Mutations in a minibinder against a bacterial DUF411 protein

The binder covered a surface of this bacterial DUF411 domain-containing protein made mostly of loops, with a few helical residues alongside. A tryptophan and several methionines lay there among polar side chains and exposed backbone, and the 63-residue minibinder faced them with two helices. All structures and binding effects described here were predicted by a model, and none is an experimental finding.

Target sequence: MNTDRRRMLLLVAAALLAPTAARAATRPLVTVYKDPSCACCGAWADHIAKAGFSMTIVEEPRMNAIKVRFGIPSALWSCHTAEVENYLLEGHVPATALIRLLAARPSVRGIAVAGMPVGSPGMDVAGMEPETYDVMAFGSATPSLFMRFRSASPIPN

Starting binder sequence: MSEEEKKVLIALLYSILKAREKPYEEIKKEDEEKPTEENQDKLMAYFKNSRDIVALIEEIKAQ

Predicted complex (target, then binder):
Amino acid sequence: MNTDRRRMLLLVAAALLAPTAARAATRPLVTVYKDPSCACCGAWADHIAKAGFSMTIVEEPRMNAIKVRFGIPSALWSCHTAEVENYLLEGHVPATALIRLLAARPSVRGIAVAGMPVGSPGMDVAGMEPETYDVMAFGSATPSLFMRFRSASPIPN
Amino acid sequence: MSEEEKKVLIALLYSILKAREKPYEEIKKEDEEKPTEENQDKLMAYFKNSRDIVALIEEIKAQ
């Protein structure tokens, strides 16, 4: 094997050893669909970003159409919808619930916080008592309790 | 705006948020019974308007 072939083989081997791990150094990308005029989704996105997720915002003027297309039960609807890998997040889902979803990877379409509970991430209203609210898993015949929260803190089911 | 005026305005906005709980339950129930585009539009408009009120409270507090 001549010197040029050795150099070519070493360069190919080095290219094959190029760290794909550098691409996987961060938590997965969260894509947020929001109404152009909705400000609350930014505060929620900041909460998720502080947990180490990359965020992309996509303004969507027809949010009800996107939720119908994704098959999100209307009883679970909120102001914004997000995708992360193959999961949907509906509404003000706490980062703790998202982290658990991605660790457990259950056979569901996604998780949701229905409405806009006071005290959920992005719904901090100083002077109002935070609500206790459920994070529901959906994408089977009947939505099921995934986690329960008060403010951004998980509480026992 | 004076501190007294801020307190009064914030209290009014809080009472509006609280009063909106009953209309929300009615809109949600109607949508669950008849999931039409019209009812879904009402639900989405409710969420947008609620966020605008919260943002206004926080803006007044920051003054």
């Amino acid at each position: 094997m001549n010197t040029d072939r050795r150099r070519m083989l070493l360069l190919v081997a080095a290219a094959l050893l190029a760290p794909t791990a550098a691409r996987a150094a961060t938590r997965p990308l969260v894509t947020v669909y929001k109404d152009p005029s909705c400000a609350c989704c930014g505060a929620w996105a900041d909460h998720i970003a502080k947990a180490g997720f990359s965020m992309t915002i996509v303004e969507e003027p027809r949010m009800n159409a996107i939720k119908v297309r994704f098959g999100i039960p209307s009883a679970l609807w909120s102001c914004h919808t997000a995708e992360v890998e193959n999961y949907l997040l509906e509404g003000h889902v706490p980062a703790t619930a998202l982290i658990r979803l991605l660790a457990a990877r259950p056979s569901v379409r996604g998780i949701a916080v229905a409405g806009m509970p006071v005290g959920s991430p992005g719904m901090d209203v100083a002077g109002m008592e935070p609500e206790t609210y459920d994070v529901m898993a959906f994408g089977s015949a009947t939505p099921s309790l995934f986690m329960r929260f008060r403010s951004a803190s998980p509480i026992p089911n | 705006m004076s501190e007294e005026e801020k307190k009064v305005l914030i209290a009014l906005l809080y009472s509006i948020l609280k009063a909106r709980e009953k209309p929300y339950e009615e809109i949600k129930k109607e949508d669950e019974e008849k999931p039409t585009e019209e009812n879904q539009d009402k639900l989405m408009a409710y969420f947008k308007n609620s966020r605008d009120i919260v943002a206004l409270i926080e803006e007044i507090k920051a003054q």

At the start, binder helix 2 ran across target N64, W77, M116 and M123, while helix 1 reached target S74, A75 and the loop from V125 to M128. Each step was compared with the parent sequence, meaning the best design up to that point.

The first step made the mutation Q40->L in helix 2, and the variant was expected to be a much weaker binder. The glutamine had rested against target W77, and with leucine the model could not place the binder reliably. Leucine often suits an aromatic neighbor, so the result suggested that the polar amide mattered here. Q40 stayed.

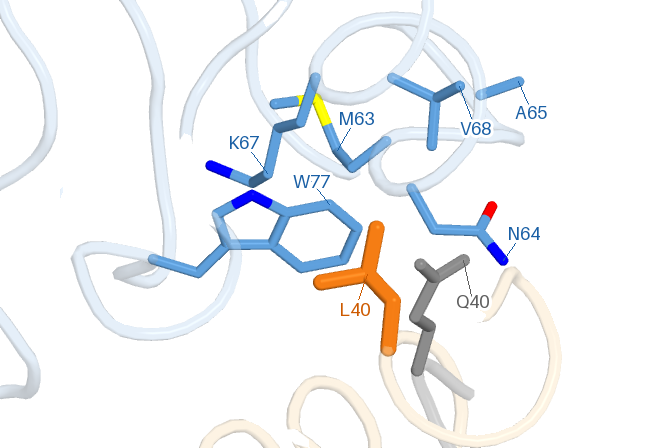
Q40->L is overlaid on the parent's pose near target N64 and W77, with the old side chain gray, the new one orange and target residues blue. Here and below, any dashes link polar atoms that lie close in one sampled model; a bond that most other predictions lack is treated as absent in the text.

K48->G, further along helix 2, left predicted binding about the same. The lysine had only grazed target S37, and glycine made no lasting contact, while binder Y14 picked up target G127. The lysine apparently contributed little in this setting, and the parent sequence was retained.

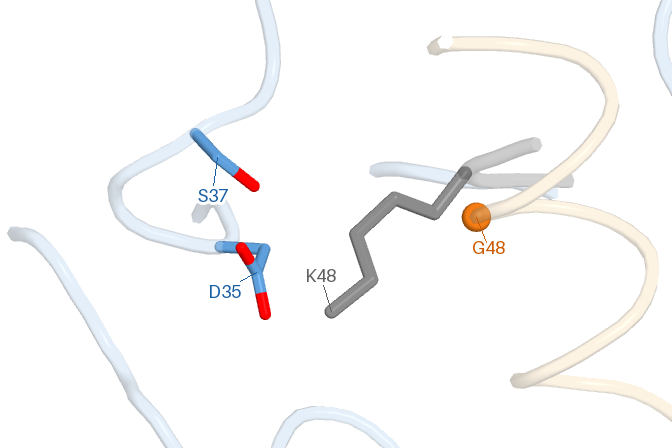
K48->G is shown beside target D35 and S37.

With F47->W in the middle of helix 2, the design was far less likely to bind, by the model. The phenylalanine had nestled among target W77, S78, C79, G115 and M116, whereas the variant had no dependable binding position. The space between these two target loops probably could not take the larger ring. F47 was kept.

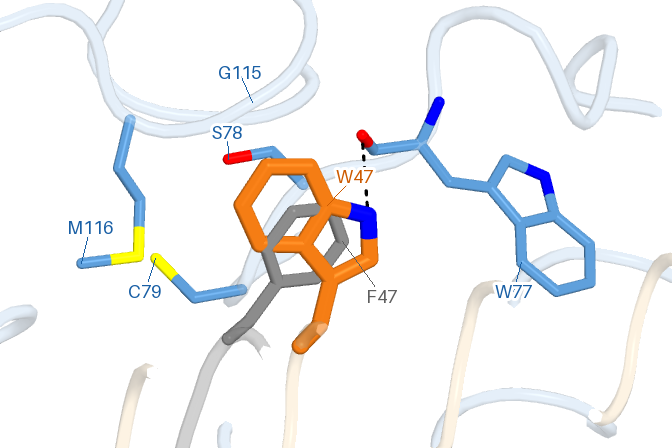
F47->W is shown among target W77, S78, C79, G115 and M116.

Y14->Q in helix 1 was predicted to strengthen binding greatly. The tyrosine had lain against target V125 and M128 and hydrogen-bonded to the backbone of A126. Glutamine kept that bond and the M128 contact, while binder L17 gained target M128 and binder K61 gained target A126. A slimmer, more flexible side chain may have let both helices settle against the loop. This variant became the parent sequence.

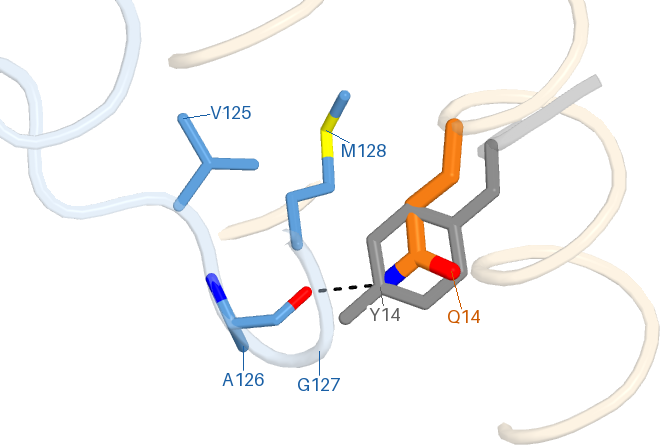
Y14->Q is shown at the target loop from V125 to M128.

The next step paired Y24->Q in helix 1 with F47->Y in helix 2, and a much weaker binder was expected. Y24 had hydrogen-bonded to the backbone of target G115, which also bordered F47, and the variant's placement was too uncertain to assign contacts. Glutamine may have fallen short of that backbone, or the added hydroxyl at position 47 may have crowded its site. The effects could not be separated, and neither mutation was kept.

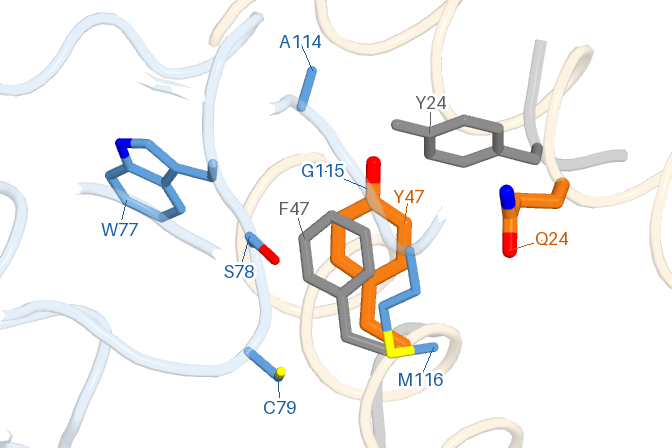
Y24->Q and F47->Y are shown with target W77 to C79 and A114 to M116.

M44->E in helix 2 was predicted to weaken binding. Methionine had touched target N64, K67 and W77. Glutamate held on to N64 alone and brought its negative charge close to target D35. Repulsion between the two acids was a plausible cause, perhaps compounded by the lost packing. The parent sequence stood.

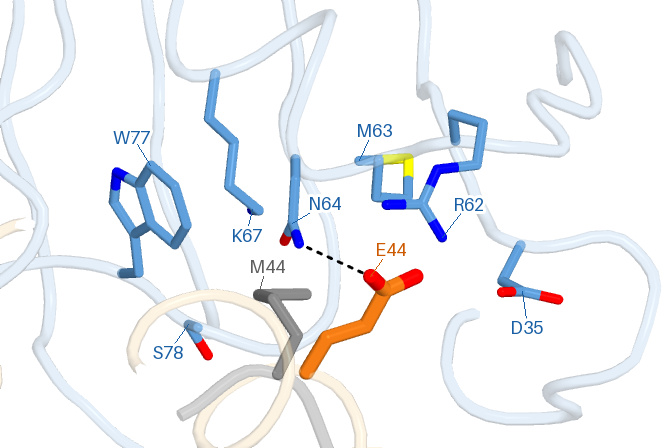
M44->E is shown near target D35, N64, K67 and W77.

R51->G, also in helix 2, made the design more likely to bind, by the model. Arginine had formed a salt bridge with target D35 and leaned on C38, C40 and M116, while glycine only brushed the latter two. Elsewhere, binder K28 gained a hydrogen bond to the backbone of target A75, and binder Q40 and M44 reached target N64 and C79 respectively, although binder D31 lost its bond to target S74. Removing a bulky residue may have improved the overall seating enough to outweigh the salt bridge. The mutation was carried forward.

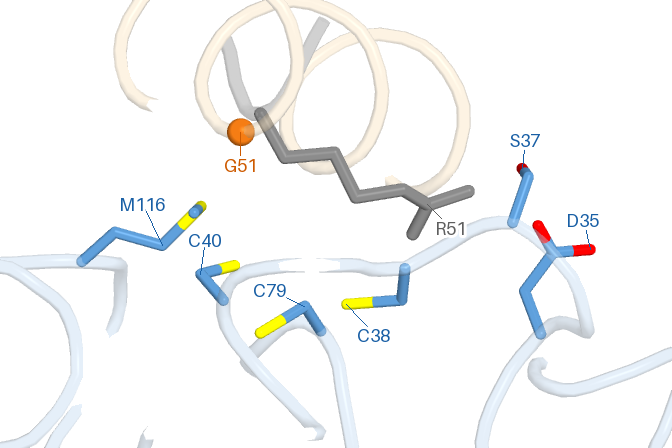
R51->G is shown with target D35, C38, C40 and M116.

Predicted binding hardly moved with E58->D, near the end of helix 2. Glutamate had hydrogen-bonded to the backbone of target A126. Aspartate, one carbon shorter, held no consistent contact, and binder I57 came away from target V125. These peripheral contacts seemed dispensable, but with nothing gained E58 remained.

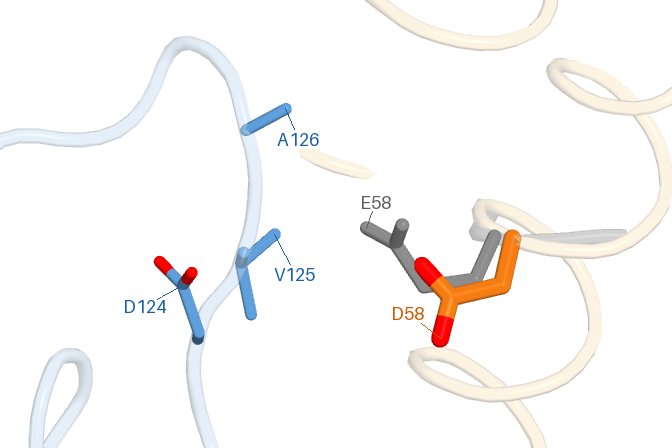
E58->D is shown beside target D124, V125 and A126.

V54->E in helix 2 was expected to give a far weaker binder. Valine had sat against target M123 and V125, and with glutamate the model found no convincing arrangement of the complex. The likely cost was pushing a charge, which prefers water, into a hydrophobic patch. The mutation was dropped.

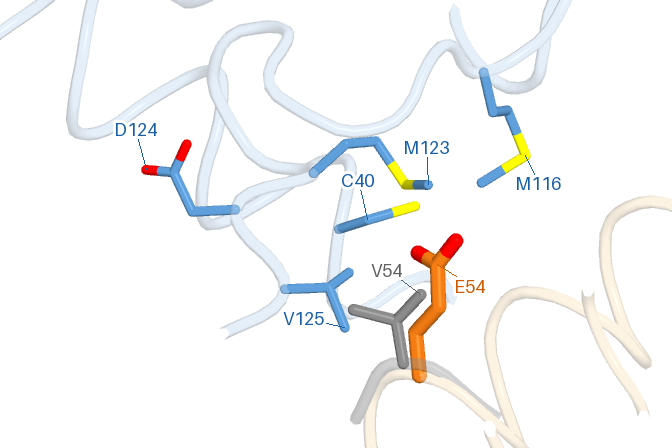
V54->E is overlaid on the parent's pose near target M116, M123 and V125.

After F47->V, the design was about as likely to bind as its parent, by the model. Valine preserved the contacts with target S78, C79 and M116 but not W77 or G115. Binder Y24 came to rest on target G115, and binder D31 and L43 engaged target S74, while binder K28, Q40 and M44 each lost a contact. The interface appeared able to adjust around a smaller hydrophobic residue here, in contrast to tryptophan. The parent sequence kept F47.

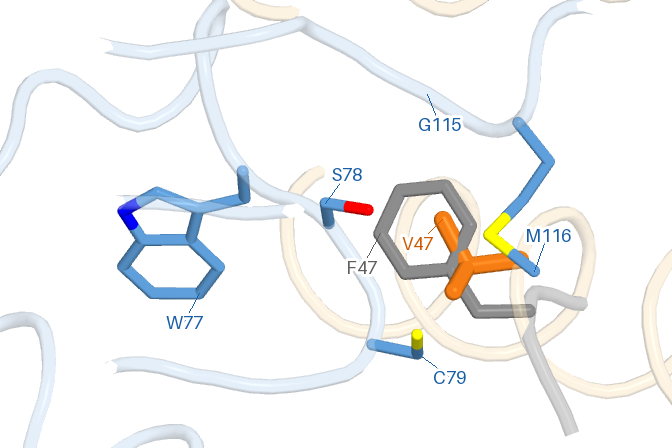
F47->V is shown among target W77, S78, C79, G115 and M116.

I57->W in helix 2 was predicted to weaken binding. Tryptophan retained isoleucine's contact with target V125 and added A126, but binder K61 lost target A126 and binder Q40 lost target N64. The large ring may have shifted the helix, at a cost not repaid by separating binder E21 from the like-charged target E131. I57 stayed.

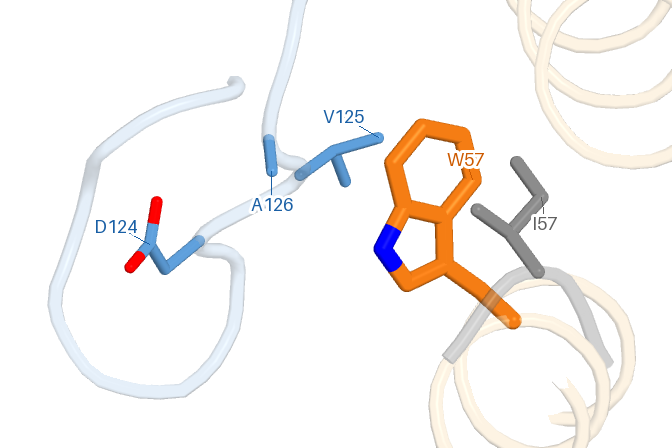
I57->W is shown next to target D124, V125 and A126.

Together, D31->T in helix 1 and M44->D in helix 2 were expected to make a stronger binder. Position 31 only skimmed target S74 before and after. Methionine had by then contacted target M63, K67, W77 and C79, of which aspartate kept just M63. However, binder K48 formed a salt bridge with target D35, binder K18 met target M128 and binder Y24 settled on target G115, while binder K28 lost its hydrogen bond to target A75. Being shorter than glutamate, aspartate may have avoided repelling target D35, though neither mutation could be credited alone. Both entered the parent sequence.

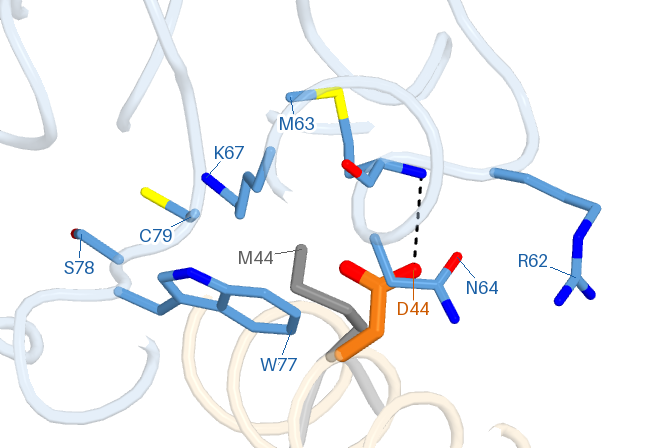
M44->D is shown with target M63, K67, W77 and C79.

Y24->N in helix 1 left the design much less likely to bind, by the model. Tyrosine had both covered target G115 and hydrogen-bonded to its backbone. Asparagine made no stable contact, and binder K18 and K28 lost their hold on target M128 and A75 respectively. Glycine leaves backbone open to a flat ring, and a short amide probably lacked the reach and surface to anchor the helix there. Y24 was retained.

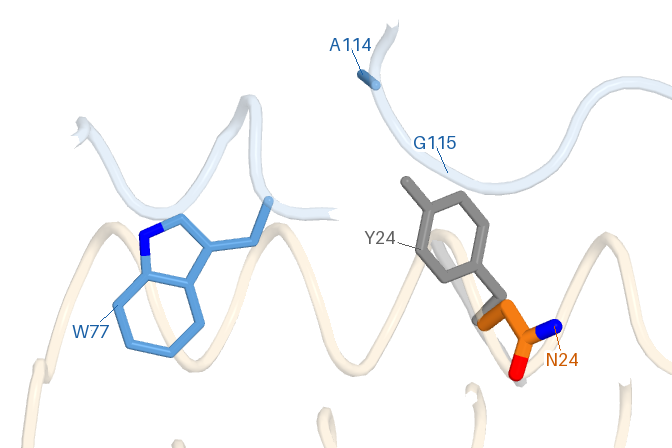
Y24->N is shown near target W77, A114 and G115.

Another step combined K28->L and E32->V in helix 1, which was predicted to weaken binding. Leucine touched target A75 as lysine had, and valine also lay against A75, where glutamate had only glanced off it and S74. The contacts did not explain the decline, and both mutations were set aside.

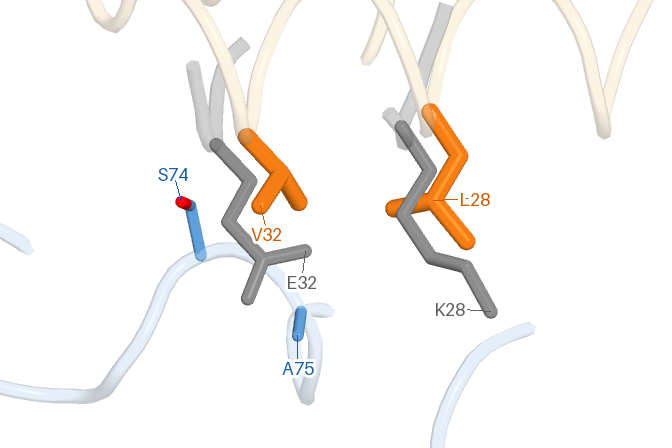
K28->L and E32->V are shown beside target S74 and A75.

For E32->D in helix 1 with A55->L in helix 2, the prediction was much weaker binding. Both original residues had been at the fringe of the interface. Aspartate hydrogen-bonded to target S74 and the backbone of A75, and leucine pressed on target A39. Binder L17 also reached target V125, and the backbone of binder Q40 bonded to target N64. These added contacts did not account for the outcome, and neither mutation was adopted.

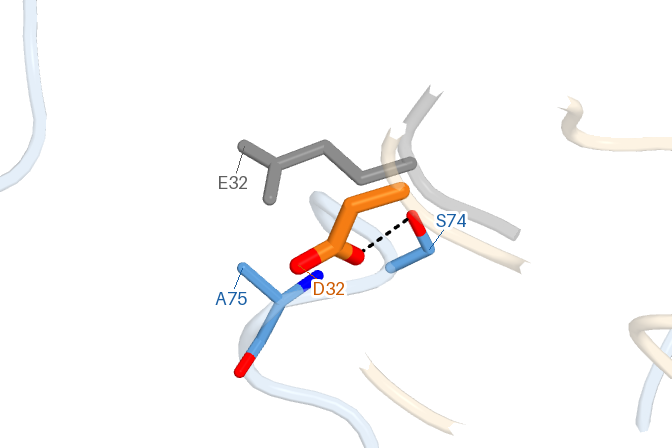
E32->D is shown with target S74 and A75.

A55->P and I57->V, both in helix 2, were expected to produce a far weaker binder. Proline made fuller contact with target A39 than alanine had, while valine nearly lost isoleucine's contact with target V125. Binder Y46 replaced binder S50 against target M116. Proline lacks the backbone hydrogen that a helix needs and may have distorted this one, but the shorter residue at position 57 could also have contributed. The parent sequence was unchanged.

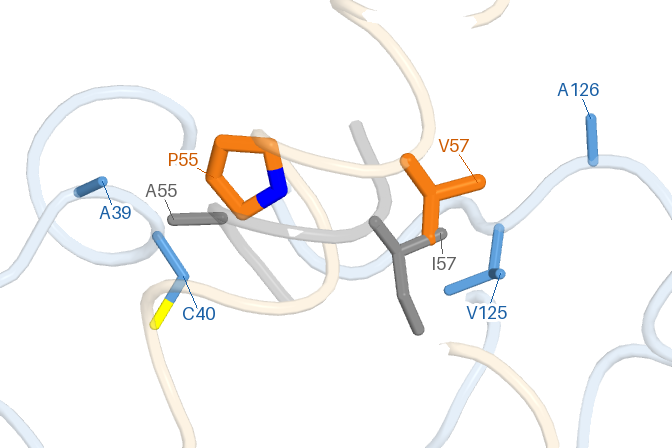
A55->P and I57->V are shown near target A39, C40, V125 and A126.

The best design overall carried Y14->Q, D31->T, M44->D and R51->G. It was expected to be a much stronger binder than the start, and its interface was modelled with confidence.

Final binder sequence: MSEEEKKVLIALLQSILKAREKPYEEIKKETEEKPTEENQDKLDAYFKNSGDIVALIEEIKAQ

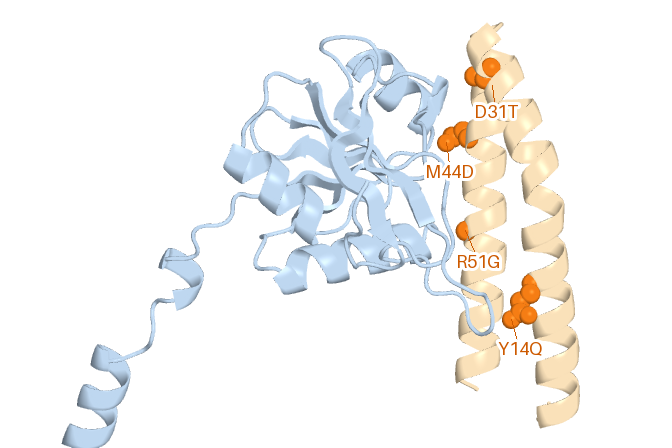
The whole final complex is shown with the target pale blue, the binder pale orange and the side chains that differ from the start as orange spheres.

The predictions favored a binder whose helix 2 placed Q40 against target W77, a hydrophobic residue no larger than phenylalanine at position 47, and the nonpolar V54 on target M123 and V125. On helix 1, they favored side chains that hydrogen-bonded to exposed target backbone, namely Y24 at target G115 and glutamine in preference to tyrosine at position 14, facing target A126. Glycine was preferred to arginine at binder position 51, and aspartate at 44 was favored together with threonine at 31. In that design, binder K48 paired with target D35, and binder E37 and D41 with target R62, though the two binder acids were never varied.

The predictions argued against leucine at binder position 40, tryptophan at 47 or 57, glutamate at 44 or 54, and a short amide at 24. Changes at binder positions 28, 32 and 55 also fared poorly, but were tried only in pairs. Across the series, side chains that fitted the available space seemed to matter more to predicted binding than added contacts.